An antibody Fv against a Tox-URI2 domain-containing protein

The target is a Tox-URI2 domain-containing protein from Bacillales.

Target sequence: MVIVRRVKKVQHGYEISEKSTGDVVKTGISGQKLNKNGTSPRANSQVNRWNKKDGKDKYEAKVVKPNIPNRQKALTWESQNAQRLWDKGNSMSKHQRPRPWE

Starting antibody, with H: for the heavy and L: for the light chain, each numbered sequentially as shown: VH: QVQLQQSGPELVKPGASVKMSCKASGYTDTDYLIGWVKQRTGQGLEWIGEIFLPSGNIYYNEKFKDKATLTADKSSNTAYMQLSSLTSEDSAVYFCARTPRRNTKGMDYWGQGTTVTVSS VL: DIELTQSPASLSASVGETVTITCRASGNVYSFLAWYQQKQGKSPQLLVYKADELADGVPSRFSGSGSGTQYSLKINSLQPEDFGSYYCQHLYSSSPYTFGGGTKLEIK

In silico complex, binder last:
């Protein structure tokens, strides 16, 4: 019998905002290790792609929940965070899933 | 006119629970949340959390998630907060206040406060 | 969580003076910053929202300013009714809506 070891992978939660307004356009999670400066490699990659597409330094990312114990808790946090951001009037204009307000 | 009417003062024993109410009227509830704020005597203000009455969605300050439980009765436009496992540190005035949903304008209307006294 | 450091903690001033209270955030709050006045034994009252917007009915001698992590409340030509406590609060949606520690403004 092959025993599959379950590897706990610490997650972090992030938000991407429009720099000029503070409007949150997306929230997300990642199991990637944070950079030394506390930023998310996943979120930074998304910001870099969007800023390149728009041709200006429009978006920024922030890690808002750095130590989520596992992916299941991270998915729950992401859904709750997305709902709260929407309830607070953020556009969530680049957020794909989860969209619990629909 | 906008009103947030809170329930009366509570005198309670350590280890007990208390539930207070905040009845909202005079405005459209789809545009606002109800927030809760703690203030100990001679101390500053602490944000506990908020509830969106139309959906019942609840958002806590992590500091209070094991102390406070927010609920709502949408049919009566009433928000509730229950405090559990009371200690002397929970003796305070507790305010409810509304927060605009969009364009975060701050907490513009406040209830009169509910005083909780935990006596040993 | 974003912490707000409010200065000064207490302040004495005379009627007619101008005072400034500052609020420093540990992270950018994108001008989602409010100021409240609280008189002893009363509920807080909103003075300023979005850093520089006066709430309805607030006298024009109150003004807010700032951006990013640095914000201020200015009260020109203090009146007797202006004495009390003042609090800043951020309402940046990703963090708990933390208050500053307060400033007690007393008559000299």
């Amino acid at each position: 019998m092959v025993i599959v070891r379950r590897v706990k992978k610490v997650q972090h939660g992030y938000e991407i905002s429009e720099k000029s307004t503070g409007d949150v356009v997306k929230t997300g999670i990642s199991g990637q290790k944070l950079n030394k400066n506390g930023t998310s490699p996943r979120a930074n990659s998304q910001v870099n792609r969007w800023n390149k597409k728009d041709g200006k330094d429009k978006y920024e990312a922030k890690v808002v929940k750095p130590n989520i114990p596992n992916r299941q808790k991270a998915l729950t946090w992401e859904s709750q965070n997305a709902q709260r951001l929407w309830d607070k009037g953020n556009s969530m204009s680049k957020h794909q899933r989860p969209r619990p307000w629909e | 006119q906008v009103q947030l009417q809170q329930s009366g003062p509570e005198l309670v024993k350590p280890g007990a629970s208390v539930k207070m109410s905040c009845k909202a009227s005079g405005y459209t509830d789809t545009d606002y949340l109800i927030g809760w704020v703690k203030q100990r005597t001679g101390q500053g203000l602490e944000w506990i959390g908020e509830i969106f009455l139309p959906s019942g969605n609840i958002y806590y300050n992590e500091k209070f998630k094991d102390k406070a439980t927010l609920t709502a009765d949408k049919s009566s436009n009433t928000a509730y907060m229950q405090l559990s496992s009371l200690t002397s540190e929970d003796s305070a005035v507790y305010f409810c206040a509304r927060t605009p949903r969009r364009n975060t304008k701050g907490m513009d209307y406040w209830g009169q406060g509910t005083t909780v006294t935990v006596s040993s | 969580d974003i912490e707000l450091t409010q200065s000064p903690a207490s302040l004495s001033a005379s009627v007619g003076e101008t005072v400034t209270i500052t609020c420093r955030a540990s992270g950018n709050v994108y001008s989602f910053l409010a100021w409240y006045q609280q008189k002893q034994g009363k509920s807080p009252q909103l003075l300023v929202y979005k850093a520089d917007e006066l709430a309805d009915g607030v006298p024009s001698r109150f003004s807010g300013s700032g951006s990013g992590t640095q914000y201020s409340l200015k009260i020109n030509s203090l009146q007797p009714e202006d004495f009390g406590s003042y609090y800043c609060q951020h309402l940046y949606s990703s963090s708990p809506y933390t208050f500053g520690g307060g400033t007690k403004l007393e008559i000299k």

Both the structures and the outcomes here are computed, not measured: binding effects were predicted by scoring interfaces that a model had generated.

1. The starting design is the first incumbent, meaning the best design so far. What happens when it takes H:L33I + H:Y59E, one change in CDR-H1 and one in CDR-H2? Result: The pair is strongly disfavored by the calculation, and the incumbent stays. In the incumbent, H:L33 rests against target K88, while H:Y59 lies against target R84 and D87 and hydrogen-bonds to D87. The variant gives no interface reliable enough to read, so its new contacts are unknown. A likely factor is that glutamate lacks tyrosine's aromatic ring and brings a negative charge towards the negative D87, but the two changes can't be separated here.

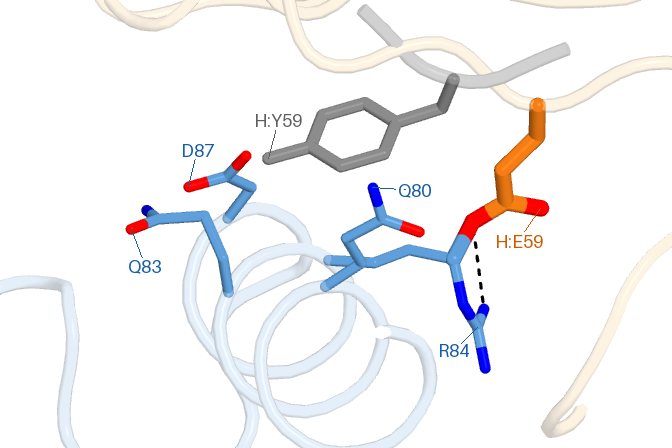
Close-up of H:Y59E with target residues Q80, Q83, R84 and D87; the old side chain is gray, the new one orange and the target's residues blue. These views use one predicted model apiece and draw its polar contacts as dashes; the text goes by what most predictions agree on, which may be fewer bonds.

2. How does the starting design respond to H:R102G, a single change in CDR-H3 that removes a whole side chain? Result: Predicted affinity is higher, and G102 is carried forward in the new incumbent. The arginine had been in contact with target G89. The glycine instead forms a hydrogen bond between its own backbone and that of target K88. Three light-chain contacts disappear: L:F32 with G22, L:Y92 with S17 and the packing of L:Y97 against K88. The gain may come from removing a bulky positive side chain near the positively charged K88.

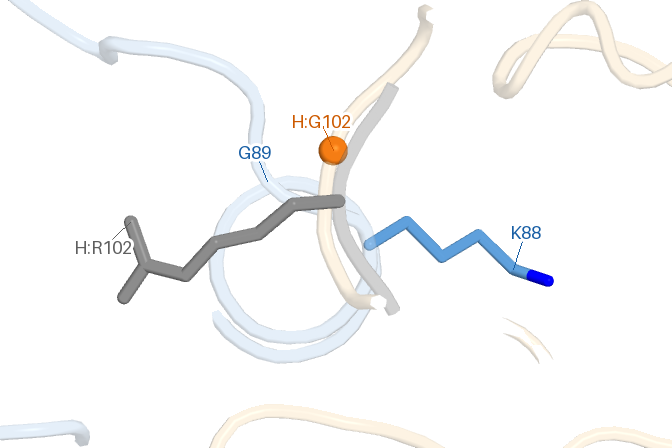
Close-up of H:R102G with target residues K88 and G89.

3. What does H:Y59L + L:F32W do, with one change in CDR-H2 and the other in CDR-L1? Result: This variant is expected to hurt binding badly, so the incumbent is kept. Before the changes, H:Y59 touches target R84, D87 and K88 and hydrogen-bonds to D87, whereas L:F32 has only slight contact with target T21. Afterwards the model offers no dependable pose for either new residue. Leucine is greasy but can't form tyrosine's hydrogen bond, which may explain part of the loss. The share due to L:F32W is unknown.

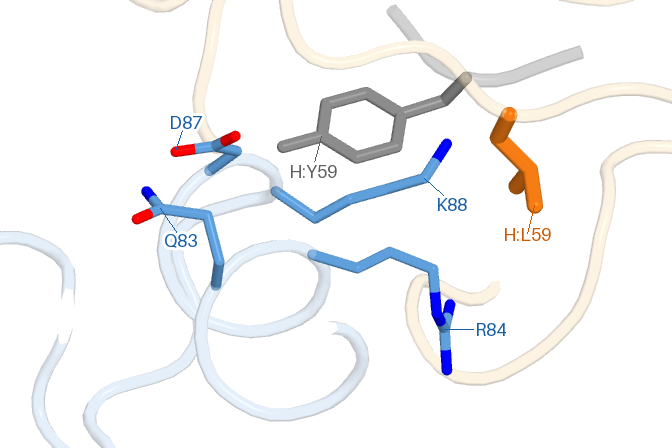
Close-up of H:Y59L with target residues Q83, R84, D87 and K88.

4. Can H:L33F + L:F32Y, in CDR-H1 and CDR-L1, be accommodated together? Result: The pair is favored by the calculation, and both changes are carried forward. H:L33 has only a light touch on target D87, while H:F33 lies against both D87 and K88. On the light chain, L:F32 makes slight contact with target T21, and the side chain of L:Y32 hydrogen-bonds to T21's backbone. A larger aromatic ring in one place and an added hydroxyl in the other both offer plausible reasons, but this variant doesn't show which matters more.

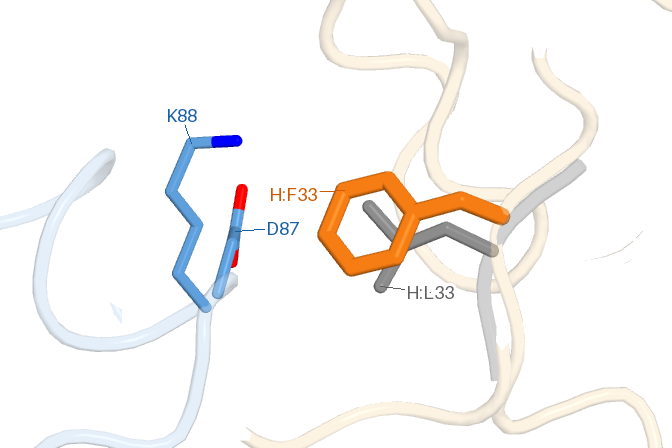
Close-up of H:L33F with target residues D87 and K88.

5. What is the effect of H:S55R + L:Y92M, placing a long charged side chain in CDR-H2 and a flexible one in CDR-L3? Result: Predicted affinity is lower, and the incumbent stands. H:S55 had little contact with target D87. H:R55 forms a salt bridge with D87 and also reaches target Q83. Meanwhile H:N57 and H:R101 lose their hydrogen bonds to D87, and R101 no longer packs there. L:Y92 had lain against target G22 and hydrogen-bonded to its backbone; L:M92 has no lasting contact with the target. The new salt bridge apparently doesn't make up for these losses.

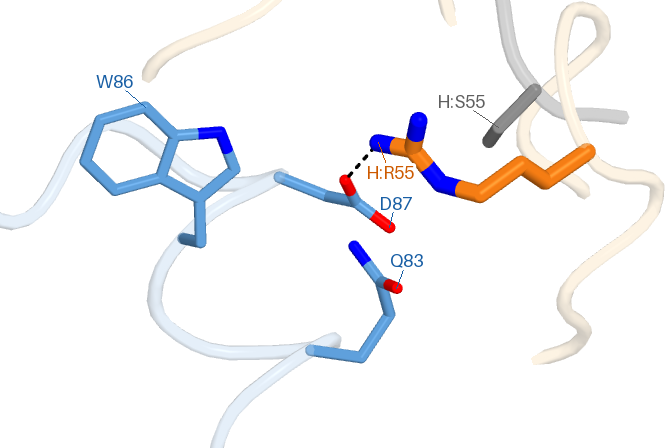
Close-up of H:S55R with target residues Q83, W86 and D87.

6. Does L:S95D, which adds a negative charge in CDR-L3, alter the balance? Result: The calculation sees about the same affinity, so the incumbent is retained. L:S95 has no lasting contact with the target, and L:D95 gains only a slight one with target R84. Around it, H:E50 moves its salt bridge from target K88 to R84, L:S93 gains a hydrogen bond to target E15, and H:R101 loses contact with target G89. The new charge forms no salt bridge of its own here, which may be why so little changes.

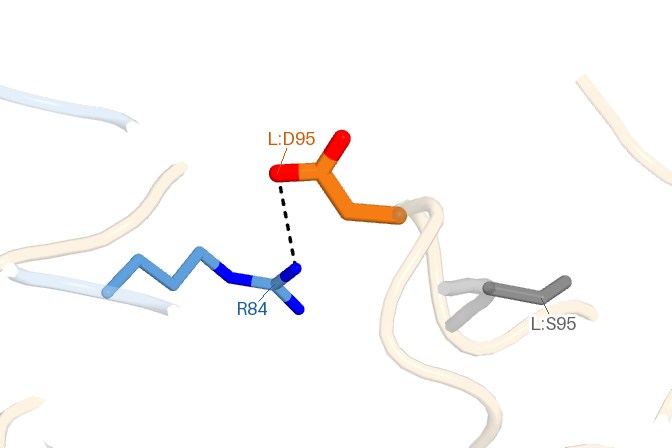
Close-up of L:S95D with target residue R84.

7. What if L:Y30I replaces an aromatic residue in CDR-L1 with a branched aliphatic one? Result: The change is disfavored by the calculation, and the incumbent remains. L:Y30 lies against target T21 and G22 and hydrogen-bonds to target E60; L:I30 keeps only a faint contact with E60. Several heavy-chain contacts appear, including a salt bridge from H:E50 to R84, yet the prediction is still worse. Isoleucine has neither the ring nor the hydroxyl, a simple explanation for the lost contacts.

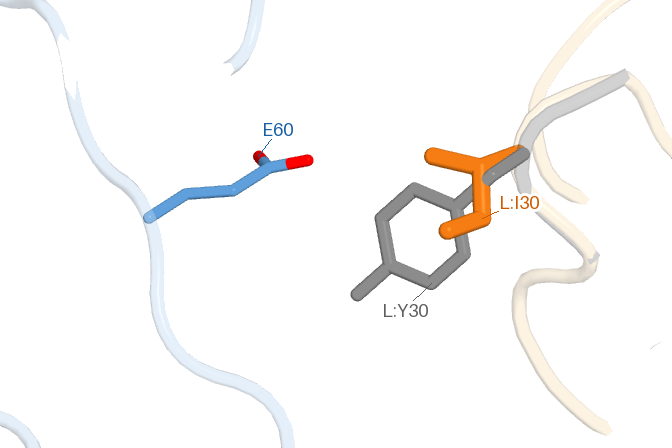
Close-up of L:Y30I with target residue E60, the old binder laid onto the new pose.

8. How does the incumbent fare with H:F33S + L:Y92L, in CDR-H1 and CDR-L3? Result: Together these changes are expected to hurt, and neither is kept. H:F33 rests against target D87 and K88, while H:S33 has no steady contact. L:Y92 likewise gives up its packing against G22 and its hydrogen bond to G22's backbone, and L:L92 puts nothing lasting in their place. H:S55 gains a hydrogen bond to D87, but the backbone bond between H:G102 and K88 is lost. Serine is probably too small to replace the phenylalanine surface, though the harm can't be divided between the two positions.

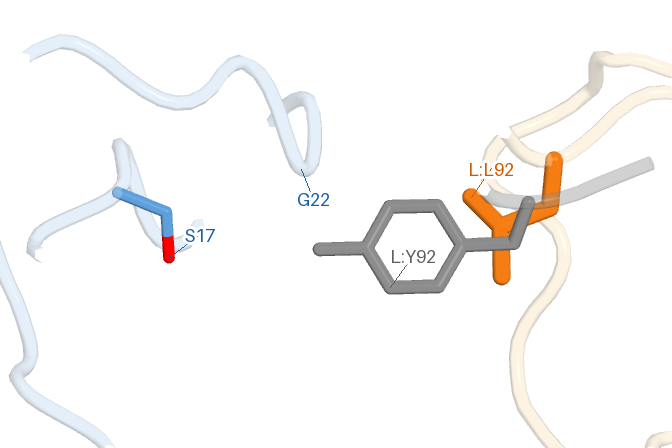
Close-up of L:Y92L with target residues S17 and G22.

9. What happens when L:S95D is combined with H:F52Y, a change in CDR-H2 that adds one hydroxyl? Result: Predicted affinity is higher, and Y52 and D95 both enter the new incumbent. H:Y52 still lies against target D87, as H:F52 did. L:D95 now forms a salt bridge with target K88, while L:S94 loses its hydrogen bond to E15. Since L:S95D alone made no clear difference to this same incumbent, the gain points to H:F52Y or to the two acting together. The contacts listed for position 52 don't explain it, and H:F52Y was not tried alone.

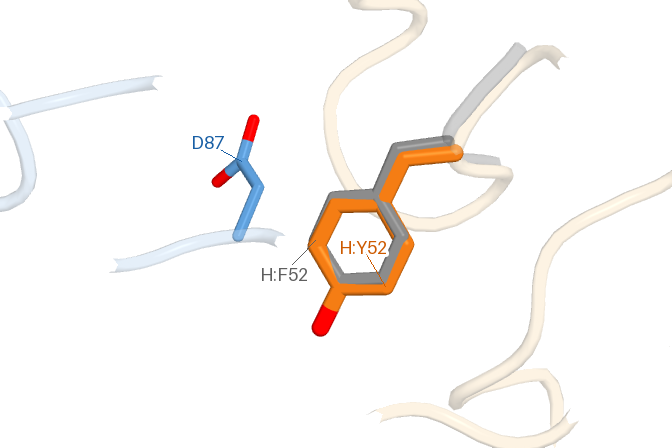
Close-up of H:F52Y with target residue D87.

10. What does H:S55R do by itself in CDR-H2? Result: It is disfavored by the calculation, so the incumbent holds. In place of serine's slight contact, the arginine forms a salt bridge with target D87. But H:F33 loses its packing against K88, and H:R101 loses its packing against D87 and G89. One attractive pairing of charges seems to cost more than it brings, perhaps because the long side chain disturbs its neighbors.

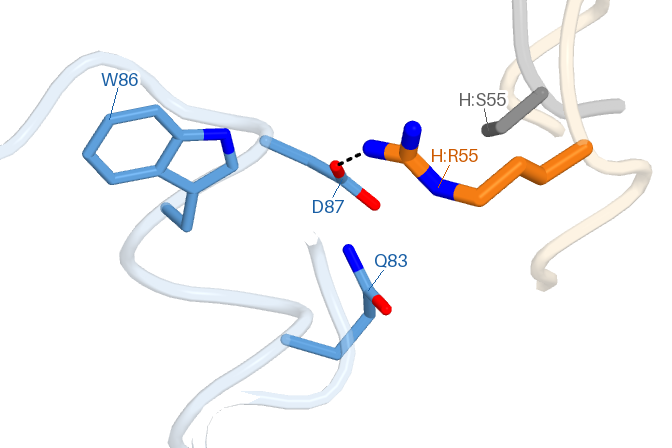
Close-up of H:S55R with target residues Q83, W86 and D87.

11. Does H:G56L, which adds a greasy side chain in CDR-H2, find anything to hold? Result: There is no clear change in predicted affinity, and the incumbent is kept. Neither glycine nor leucine has steady contact with the target. A residue that meets nothing has little chance to help or harm directly, which fits the flat outcome.

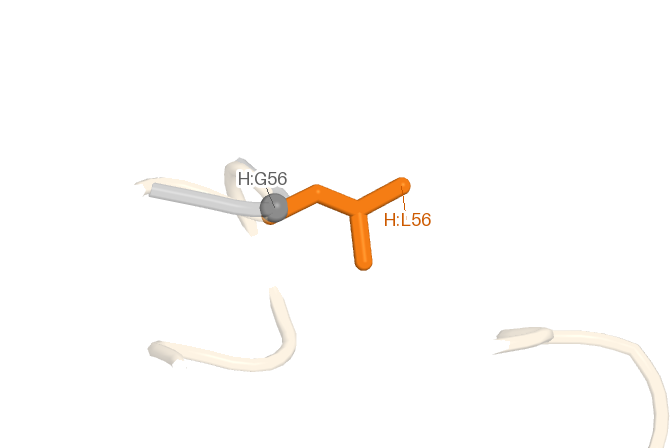
Close-up of H:G56L, with no target residue close enough to be drawn.

12. What if L:Y97F removes only the hydroxyl from a CDR-L3 tyrosine? Result: Predicted affinity is lower, and the change is dropped. L:Y97 packs against target K88 and hydrogen-bonds to it. L:F97 still packs there, and against R84 too, but the hydrogen bond is gone. So are the L:D95 salt bridge with K88 and the L:S93 hydrogen bonds to R84 and N90, despite new ones from L:Y92 to S17 and L:S93 to E15. The missing hydroxyl is the likeliest starting point for the loss.

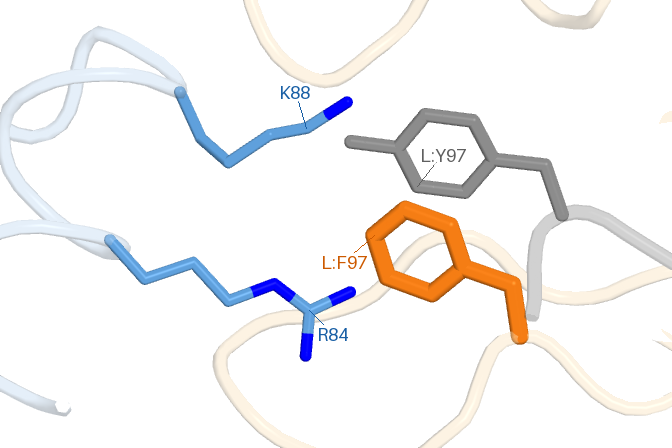
Close-up of L:Y97F with target residues R84 and K88.

13. Can L:Y97W, a larger aromatic ring, serve at the same CDR-L3 position? Result: The calculation disfavors it, leaving the incumbent in place. L:W97 still packs against target K88, but tyrosine's hydrogen bond to that lysine is lost. Aromatic surface alone therefore seems insufficient here.

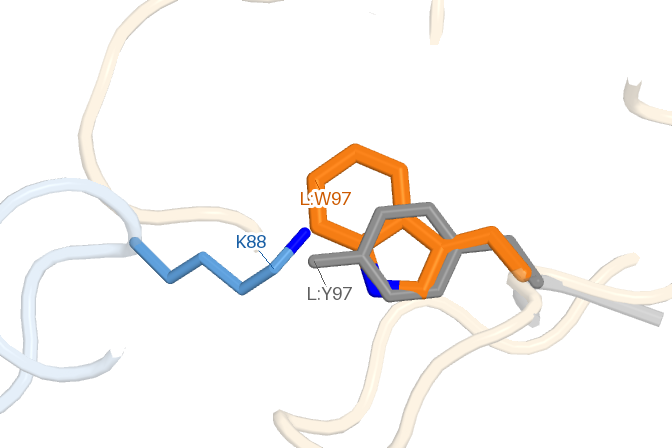
Close-up of L:Y97W with target residue K88.

14. What does H:Y59F show about the hydroxyl of this CDR-H2 tyrosine? Result: The change is expected to hurt severely, and the incumbent stays. H:F59 still lies against target R84 and K88, but both the packing against D87 and the hydrogen bond to it are gone. L:S93 also loses its hydrogen bond to N90. As the ring remains, the lost hydroxyl is the most direct explanation.

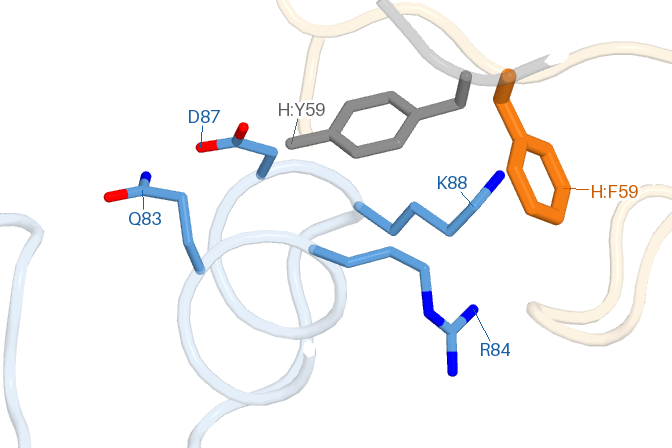
Close-up of H:Y59F with target residues Q83, R84, D87 and K88.

15. How does H:S55R + L:Y92M behave now that the incumbent carries H:Y52 and L:D95? Result: The pair is strongly disfavored, and the incumbent is unchanged. H:R55 again forms its salt bridge with target D87 and touches Q83, while L:M92 again lacks the G22 contacts of L:Y92. H:F33 loses K88, H:Y59 loses its packing against D87, and H:R101 loses G89. H:S55R alone was less harmful on this incumbent, so L:Y92M probably adds to the damage, in keeping with the loss of a polar aromatic side chain.

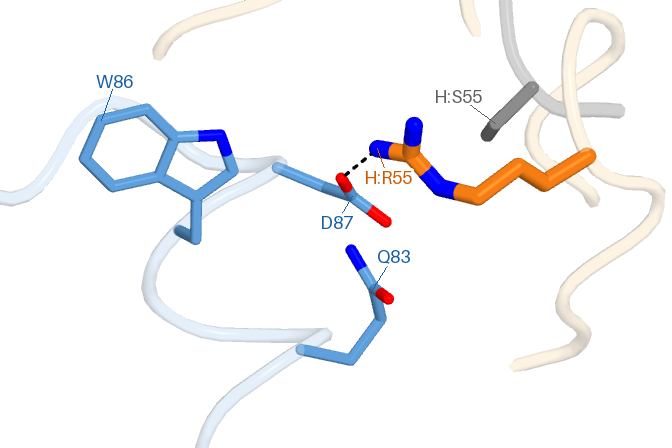
Close-up of H:S55R with target residues Q83, W86 and D87.

The overall best is the variant from question 9, carrying H:L33F + H:F52Y + H:R102G + L:F32Y + L:S95D. Its predicted affinity is far higher than the starting design's, though its modelled interface earns only moderate confidence.

Final sequence: VH: QVQLQQSGPELVKPGASVKMSCKASGYTDTDYFIGWVKQRTGQGLEWIGEIYLPSGNIYYNEKFKDKATLTADKSSNTAYMQLSSLTSEDSAVYFCARTPRGNTKGMDYWGQGTTVTVSS VL: DIELTQSPASLSASVGETVTITCRASGNVYSYLAWYQQKQGKSPQLLVYKADELADGVPSRFSGSGSGTQYSLKINSLQPEDFGSYYCQHLYSSDPYTFGGGTKLEIK

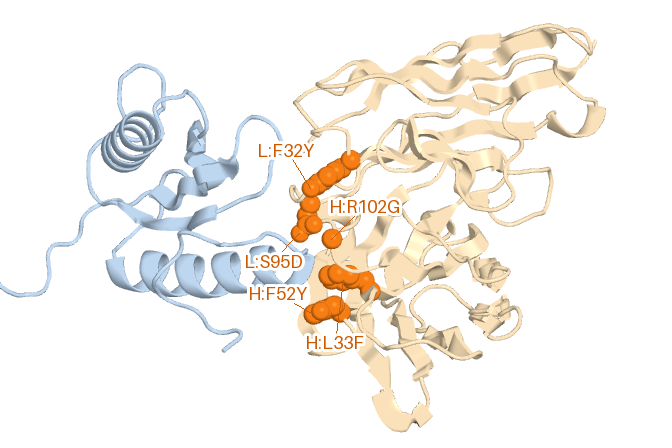
The whole final complex, with the target pale blue, the binder pale orange and the side chains that differ from the start shown as orange spheres.

What does this target want from a binder? The predictions favor a surface that meets the charged helix residues R84, D87 and K88 with aromatic rings that can also hydrogen-bond. H:59 is the clearest case: it should stay tyrosine, since phenylalanine alone is strongly disfavored, as are the pairs containing glutamate or leucine. L:97 also favors tyrosine over phenylalanine or tryptophan. Towards the target's G22 and E60, tyrosine is preferred to isoleucine at L:30 and probably to methionine or leucine at L:92, though L:92 was only changed alongside other positions.

At H:33, phenylalanine looks better than leucine or serine, again only from paired changes. H:52 tyrosine and L:95 aspartate are favored together, and aspartate alone is neutral. Glycine is favored over arginine at H:102. H:E50, which pairs with K88, and H:N57, which hydrogen-bonds to D87, also belong to the final interface, but neither was varied.

What should be avoided? The predictions argue against removing a tyrosine hydroxyl at H:59 or L:97, and against arginine at H:55, even though it reaches D87. A new salt bridge is worth little if the contacts around it are lost.